# Reshaping a nanobody against a DUF4258 protein

The target is a DUF4258 domain-containing protein from Pseudomonadota: MDYRLTPHAAARIAERAIPADWLDATLQEPGQLVELANPRCEYRRVFVRGGRRLLLRVVCEGDLVITALLTSKLAKYGVPES

The starting nanobody: QVQLQESGGGLVQPGGSLRLSCSASGSISSLDAMGWYRQALGKQRELVANIASNGNTNYIDSVKGRFTISRDNAKNMVYLQMNSLKPEDTAVYFCNAVRFSRGSIVRLYRYWGQGTQVTVSS

Predicted starting complex, target first:
């Protein structure tokens, strides 16, 4: 799927060193998909970096990525600890 | 507009070392990340390591401590130093690059090399 990014999202991806394949995987095969205020949705997927589990959260409007956030607070988002 | 060429693959014994190189040509000053993927026979291509223009790196768990990615921005090269090689590392290794476009709407472009075979066998 071709997607576009806001300059804000691109800056966040670069700042966090988020691999492009993590973004692709999250948008194509999310672990969670949450509907936000119309027309926004949030795609979520767990990844491992340096032995630590991280949740990638990608906020989209259609094919436009609005922002991306990477957090270690998995329980806050209903992700099992193991 | 960006072309990637890998080199450095080959046959090596378990425990041995190889250094992969990838040169980028074309619109080189705009590359935001470079990296290495691998595809073993009968498996899907997987990330091995990547490095952003700011120097931040990411490795899959199975290679951490054994593989080192590095980047020479002046020469538009990315390298993968592979130490303590195991038969499980046998695969075609592909160089990858990512570029963000400029403007109020940003597009992410991906470029791939043709691959170089790494075989770890006794």
């Amino acid at each position: 799927m071709d997607y576009r990014l806001t300059p804000h999202a691109a800056a966040r991806i670069a700042e966090r060193a988020i691999p492009a394949d993590w973004l692709d995987a999250t948008l194509q095969e999310p672990g969670q998909l949450v509907e936000l205020a119309n027309p926004r949705c949030e795609y979520r997927r767990v990844f491992v970096r340096g032995g630590r589990r991280l949740l990638l959260r990608v906020v989209c409007e259609g094919d436009l990525v609005i922002t991306a956030l990477l957090t270690s607070k998995l329980a806050k988002y209903g992700v099992p600890e193991s | 507009q960006v072309q990637l060429q890998e080199s450095g693959g080959g046959l090596v014994q378990p425990g041995g070392s190889l250094r992969l190189s990838c040169s980028a040509s074309g619109s080189i000053s705009s590359l935001d990340a470079m990296g290495w993927y691998r595809q073993a026979l009968g498996k899907q291509r997987e990330l091995v390591a990547n490095i952003a223009s700011n120097g931040n790196t990411n490795y899959i768990d199975s290679v951490k401590g054994r593989f080192t990615i590095s980047r020479d921005n002046a020469k538009n090269m990315v390298y993968l130093q592979m130490n303590s090689l195991k038969p499980e590392d046998t695969a075609v290794y592909f160089c990858n690059a990512v570029r963000f476009s400029r403007g109020s709407i940003v597009r992410l472009y991906r470029y791939w090399g043709q691959g170089t075979q790494v075989t770890v066998s006794s």

The site combines target loop residues, including Y3, R4, L5 and P19, with helical ones such as A10, I13, A20, D21 and D24. The nanobody's CDR3 covers the target's N-terminal stretch, while CDR2 and the framework meet target P19. Numbering is sequential along each chain and follows no antibody scheme.

All structures and binding effects here are computed, and none has been tested experimentally. Each round applies one or two swaps to the baseline, the best nanobody so far.

## Round 1: N56W

N56 in CDR2 only grazes target E15 and A17. Is tryptophan here a good idea or a bad one?

Result: A bad idea here, as predicted binding drops. The variant has no reliable modelled pose, perhaps because the large ring is hard to seat in this interface.

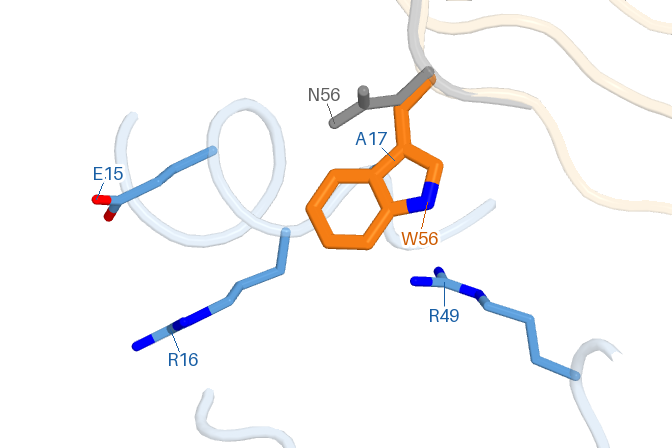
N56W beside target E15, R16, A17 and R49, with the old side chain gray, the new one orange and the target blue. Dashes in these pictures mark polar contacts in a single prediction; the discussion ignores those that don't recur across predictions.

## Round 2: L108M

L108 in CDR3 rests against target A20. Is methionine likely to gain or lose affinity?

Result: Likely neither; predicted affinity holds, and L108 stays. The flexible methionine reaches target Y3 as well as A20, to no evident benefit.

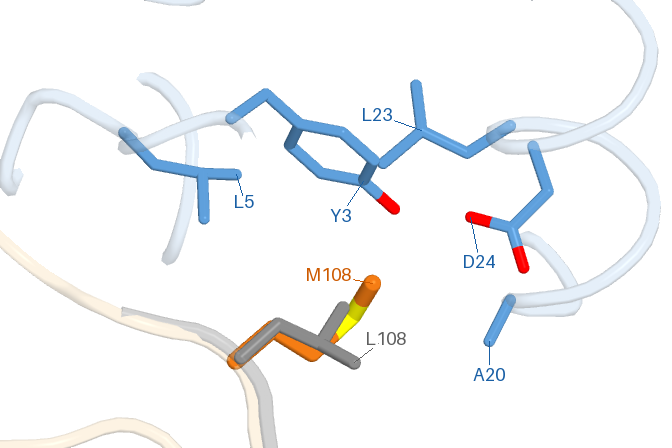
L108M with target Y3, L5, A20, L23 and D24.

## Round 3: R110N

R110 in CDR3 forms a salt bridge with target D24, hydrogen-bonds to Y3 and lies against A20. Does asparagine undermine what the baseline does well?

Result: Yes, predicted binding weakens, and the pose becomes uncertain. A short, neutral amide cannot replace the salt bridge, which probably explains the loss.

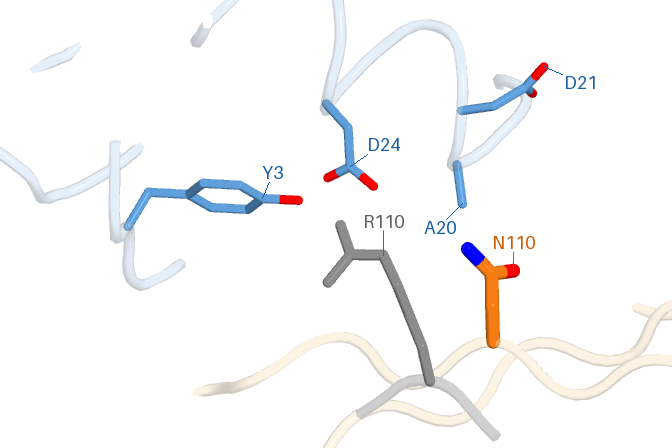
R110N with target Y3, A20, D21 and D24.

## Round 4: S104R and V106I

In CDR3, S104 brushes target P7, while V106 shares a backbone hydrogen bond with target L5 and nestles against L5, P7 and A10. Does this pair of swaps improve binding, or is it a liability?

Result: It is a predicted liability, with no dependable pose. Both swaps add bulk, but this round cannot separate their effects.

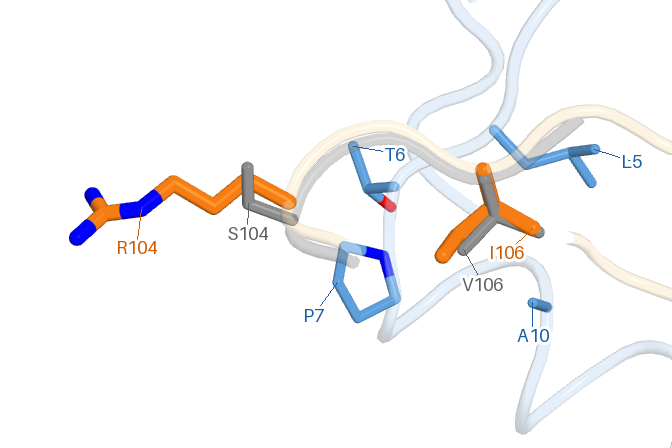
S104R and V106I with target L5, T6, P7 and A10.

## Round 5: S104N

S104 has only its light contact with target P7. How does asparagine affect recognition?

Result: Predicted recognition looks essentially the same, so S104 stays. Asparagine also just skims P7, suggesting a peripheral position. Binder R110 loses its hydrogen bond to target Y3 at no apparent cost.

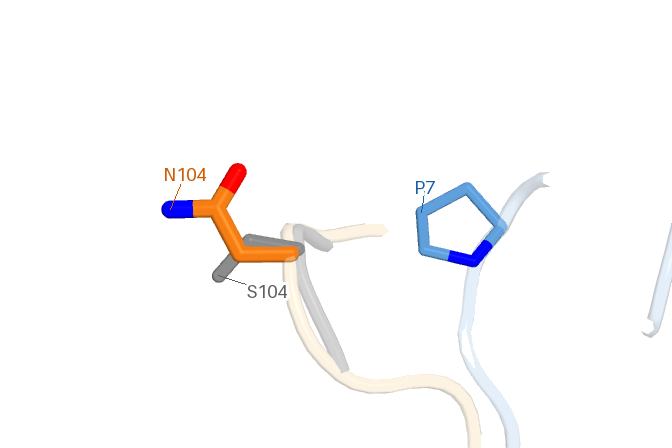
S104N beside target P7.

## Round 6: V106I

V106 holds the backbone of target L5 and touches P7 and A10. Is isoleucine alone a good idea or a bad one?

Result: A bad idea; modelled binding falls, and no clear pose emerges. One extra carbon may be too much where the two backbones run close together.

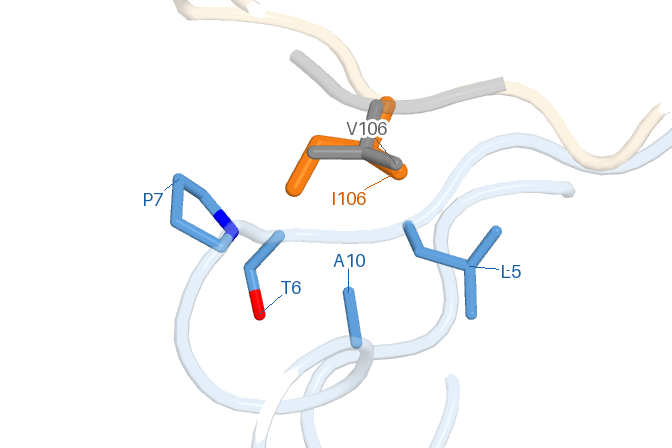
V106I with target L5, T6, P7 and A10.

## Round 7: N58L

N58 in CDR2 sits against target P19. Should leucine gain or lose affinity?

Result: It is predicted to gain, and N58L joins the baseline. Leucine touches target W22 as well as P19, and both rings plausibly suit a nonpolar partner. Nearby, binder A52 now meets target A14, and binder N56 settles against target E15.

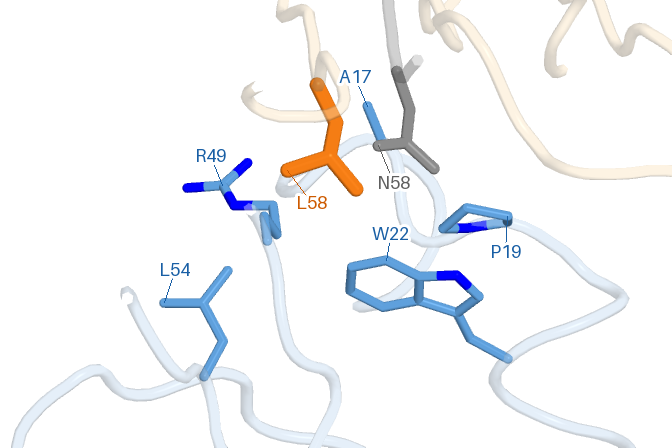
N58L with target A17, P19, W22, R49 and L54.

## Round 8: N56W

N56 now leans on target E15 and hydrogen-bonds to its backbone. Does tryptophan undermine the new baseline?

Result: Yes, predicted binding falls steeply, leaving no trustworthy pose. The swap probably sacrifices that bond without seating the ring in return.

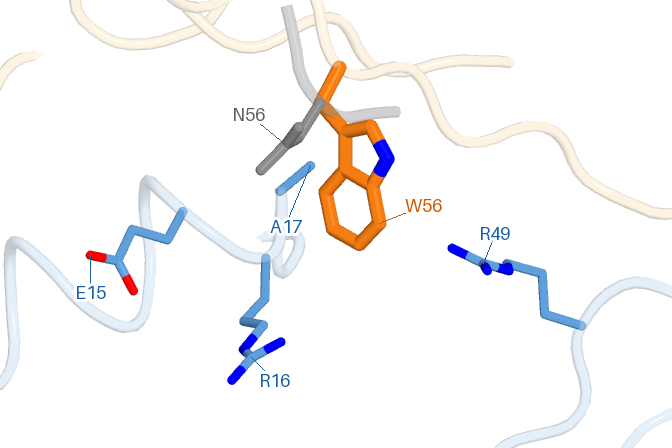
N56W with target E15, R16, A17 and R49.

## Round 9: N54K and V106T

N54 in CDR2 scarcely reaches target A14 and E15, while V106 fits against target L5, P7 and A10. Are lysine and threonine an improvement or a liability?

Result: A severe predicted liability, with the pose unresolved. Threonine puts a hydroxyl into a nonpolar contact and lysine adds length and charge, so either could be responsible.

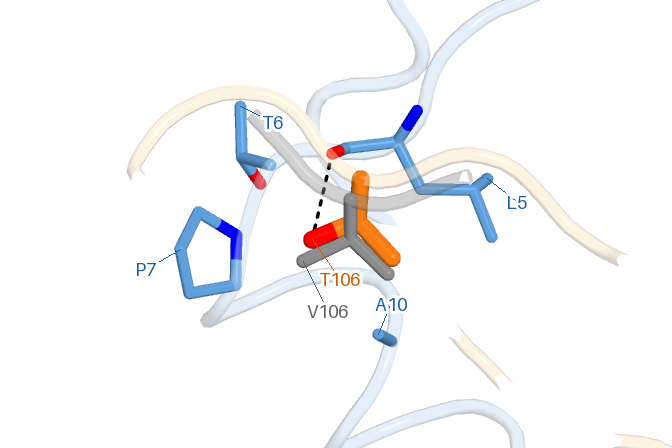
V106T with target L5, T6, P7 and A10.

## Round 10: N54S and L58N

N54 grazes target A14 and E15, and L58 covers target P19 and W22. What do serine and a restored asparagine do to recognition?

Result: Predicted recognition suffers greatly, and no convincing pose forms. Undoing round 7 probably contributes, although the serine may add to the loss.

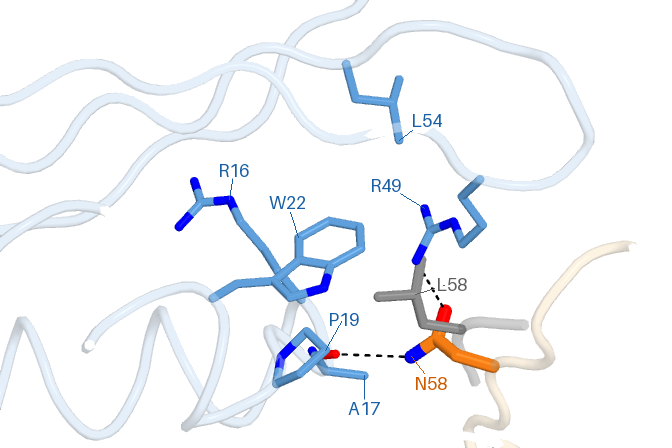
L58N with target R16, A17, P19, W22 and R49.

## Round 11: N56D

N56 hydrogen-bonds to the backbone of target E15. Is the similarly shaped aspartate a good idea or a bad one?

Result: A bad idea; computed binding drops sharply, without a reliable pose. Aspartate cannot donate a hydrogen bond to a backbone carbonyl, and its charge may repel E15.

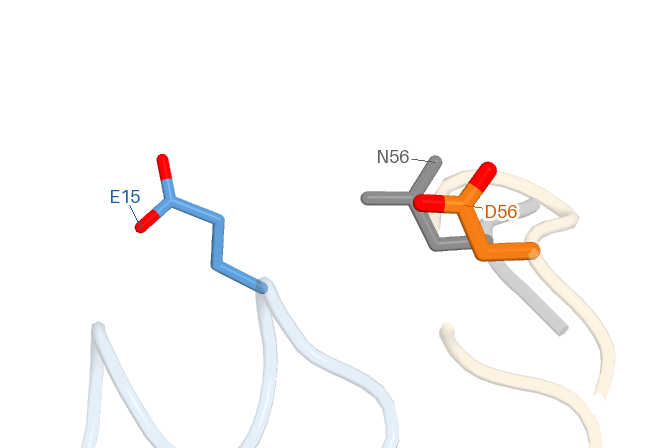
N56D beside target E15.

## Round 12: L58N and I105V

L58 contacts target P19 and W22, and I105 in CDR3 lies along target R4. Is the double swap likely to gain or lose affinity?

Result: It is expected to lose affinity, and its placement is uncertain. Giving up leucine's contacts could account for that, while valine's own effect is unknown.

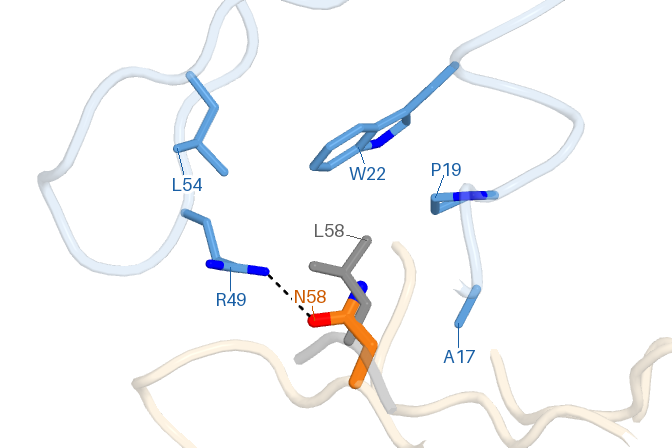
L58N with target A17, P19, W22, R49 and L54.

## Round 13: N50F

N50 in CDR2 hydrogen-bonds to the backbone of target A17 and touches P19. Does phenylalanine undermine the baseline?

Result: Yes, predicted binding is far weaker, with no settled pose. The ring cannot make that bond and probably crowds the target loop.

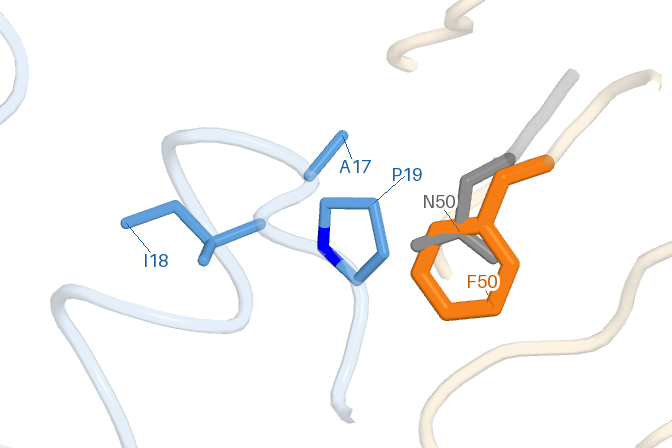
N50F with target A17, I18 and P19.

## Round 14: L58P

L58 still rests on target P19 and W22. Does proline improve binding, or is it a liability?

Result: It is a large predicted liability, and the model cannot place the binder with confidence. Proline lacks leucine's reach and a backbone NH, so it may both lose contacts and distort the strand.

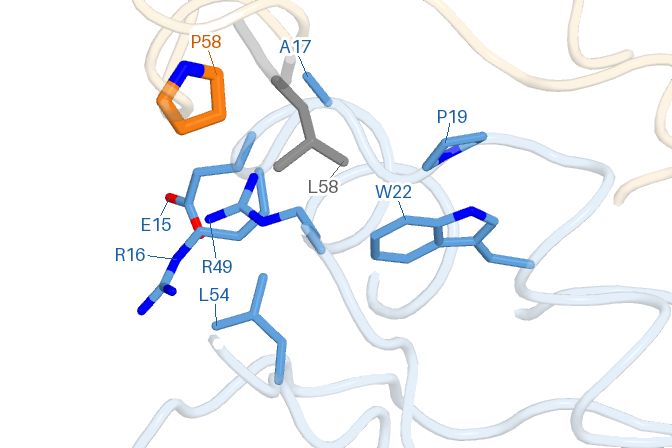
L58P with target residues including A17, P19, W22 and R49.

## Round 15: A33I and N56W

A33 in CDR1 has no steady target contact, while N56 bonds to the backbone of target E15. How do isoleucine and tryptophan together affect recognition?

Result: Predicted recognition improves greatly, and both swaps enter the baseline. I33 meets target I13, A14 and A17, and W56 lies against target R16. Target A14 gains binder F100 as a partner and loses binder A52, and binder R107's charge is no longer close to target R4.

Tryptophan alone fares poorly on the same baseline, so isoleucine may help seat the ring by filling the nonpolar patch. Without a test of A33I alone, tryptophan's share of the gain is unknown.

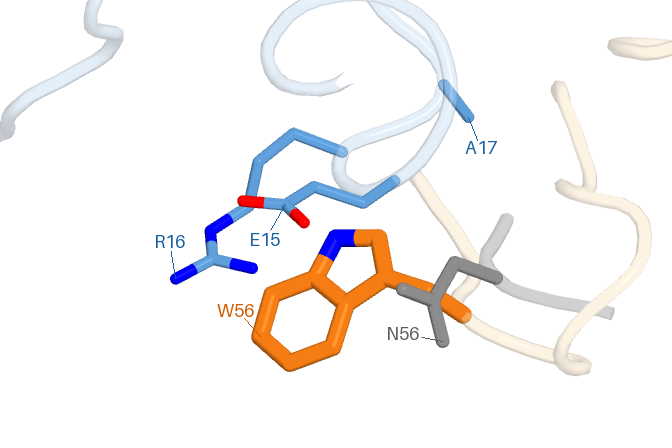
N56W with target E15, R16 and A17.

## Round 16: F100L

F100 in CDR3 spans target L5, A10, I13 and A14. Is leucine a good idea or a bad one?

Result: Neither, really. Predicted binding holds steady, and F100 stays. Leucine keeps only the A10 and A14 contacts, suggesting that a smaller nonpolar side chain suffices.

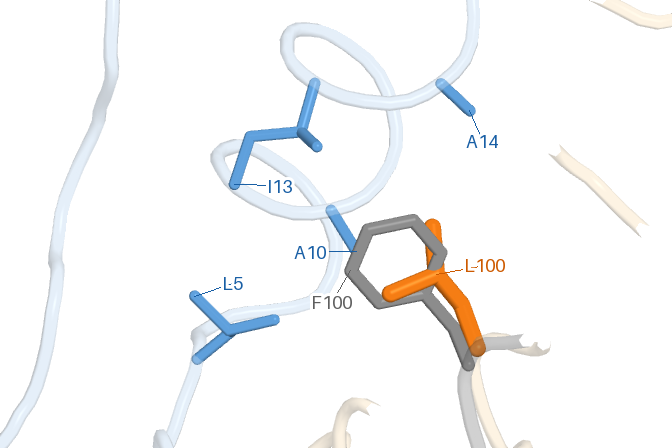
F100L with target L5, A10, I13 and A14.

## Round 17: L58N

L58 now touches target P19, W22 and L70. Is asparagine likely to gain or lose affinity?

Result: It is predicted to gain, and the swap is kept. N58 hydrogen-bonds to the backbone of target R16 and A17, and both bonds to and rests against target R49. Binder N54 gains a bond to the backbone of target E15.

Binder I60 and D61 lose contact with target R49. A like-charge pairing of binder K64 with target R52 disappears, while that of binder R107 with target R4 returns. I33 and W56 may position CDR2 so that an amide now finds partners it previously missed.

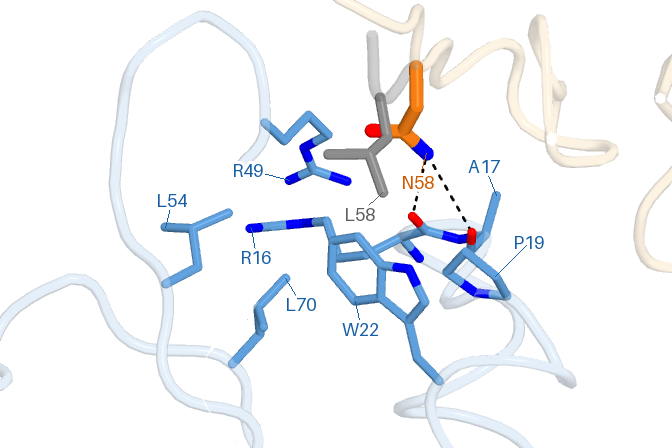
L58N with target R16, A17, P19, W22, R49 and L70.

## What does this target want from a binder?

The best design overall: QVQLQESGGGLVQPGGSLRLSCSASGSISSLDIMGWYRQALGKQRELVANIASNGWTNYIDSVKGRFTISRDNAKNMVYLQMNSLKPEDTAVYFCNAVRFSRGSIVRLYRYWGQGTQVTVSS

It differs from the start only by A33I and N56W, and is predicted to bind far better.

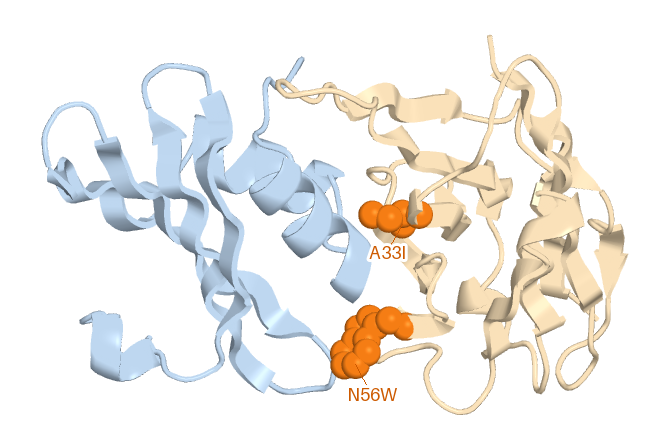
The final complex, with the target pale blue, the binder pale orange and the A33I and N56W side chains as orange spheres.

The predictions favor nonpolar cover for the target surface from L5 to A17, supplied by binder I33, V106 and either phenylalanine or leucine at 100. They also favor keeping binder R110 opposite target D24. In the framework, Y37 bonds to target D21 and L47 touches target P19, though neither is varied.

In CDR2, they favor asparagines at 50, 54 and 58 that bond to the target backbone from E15 to A17, with binder W56 against target R16. Context matters: W56 is favored only alongside I33, and without that pair leucine does better at 58.

The models argue against extra bulk at binder positions 50 and 106, aspartate at 56, proline at 58 and a short, neutral side chain at 110.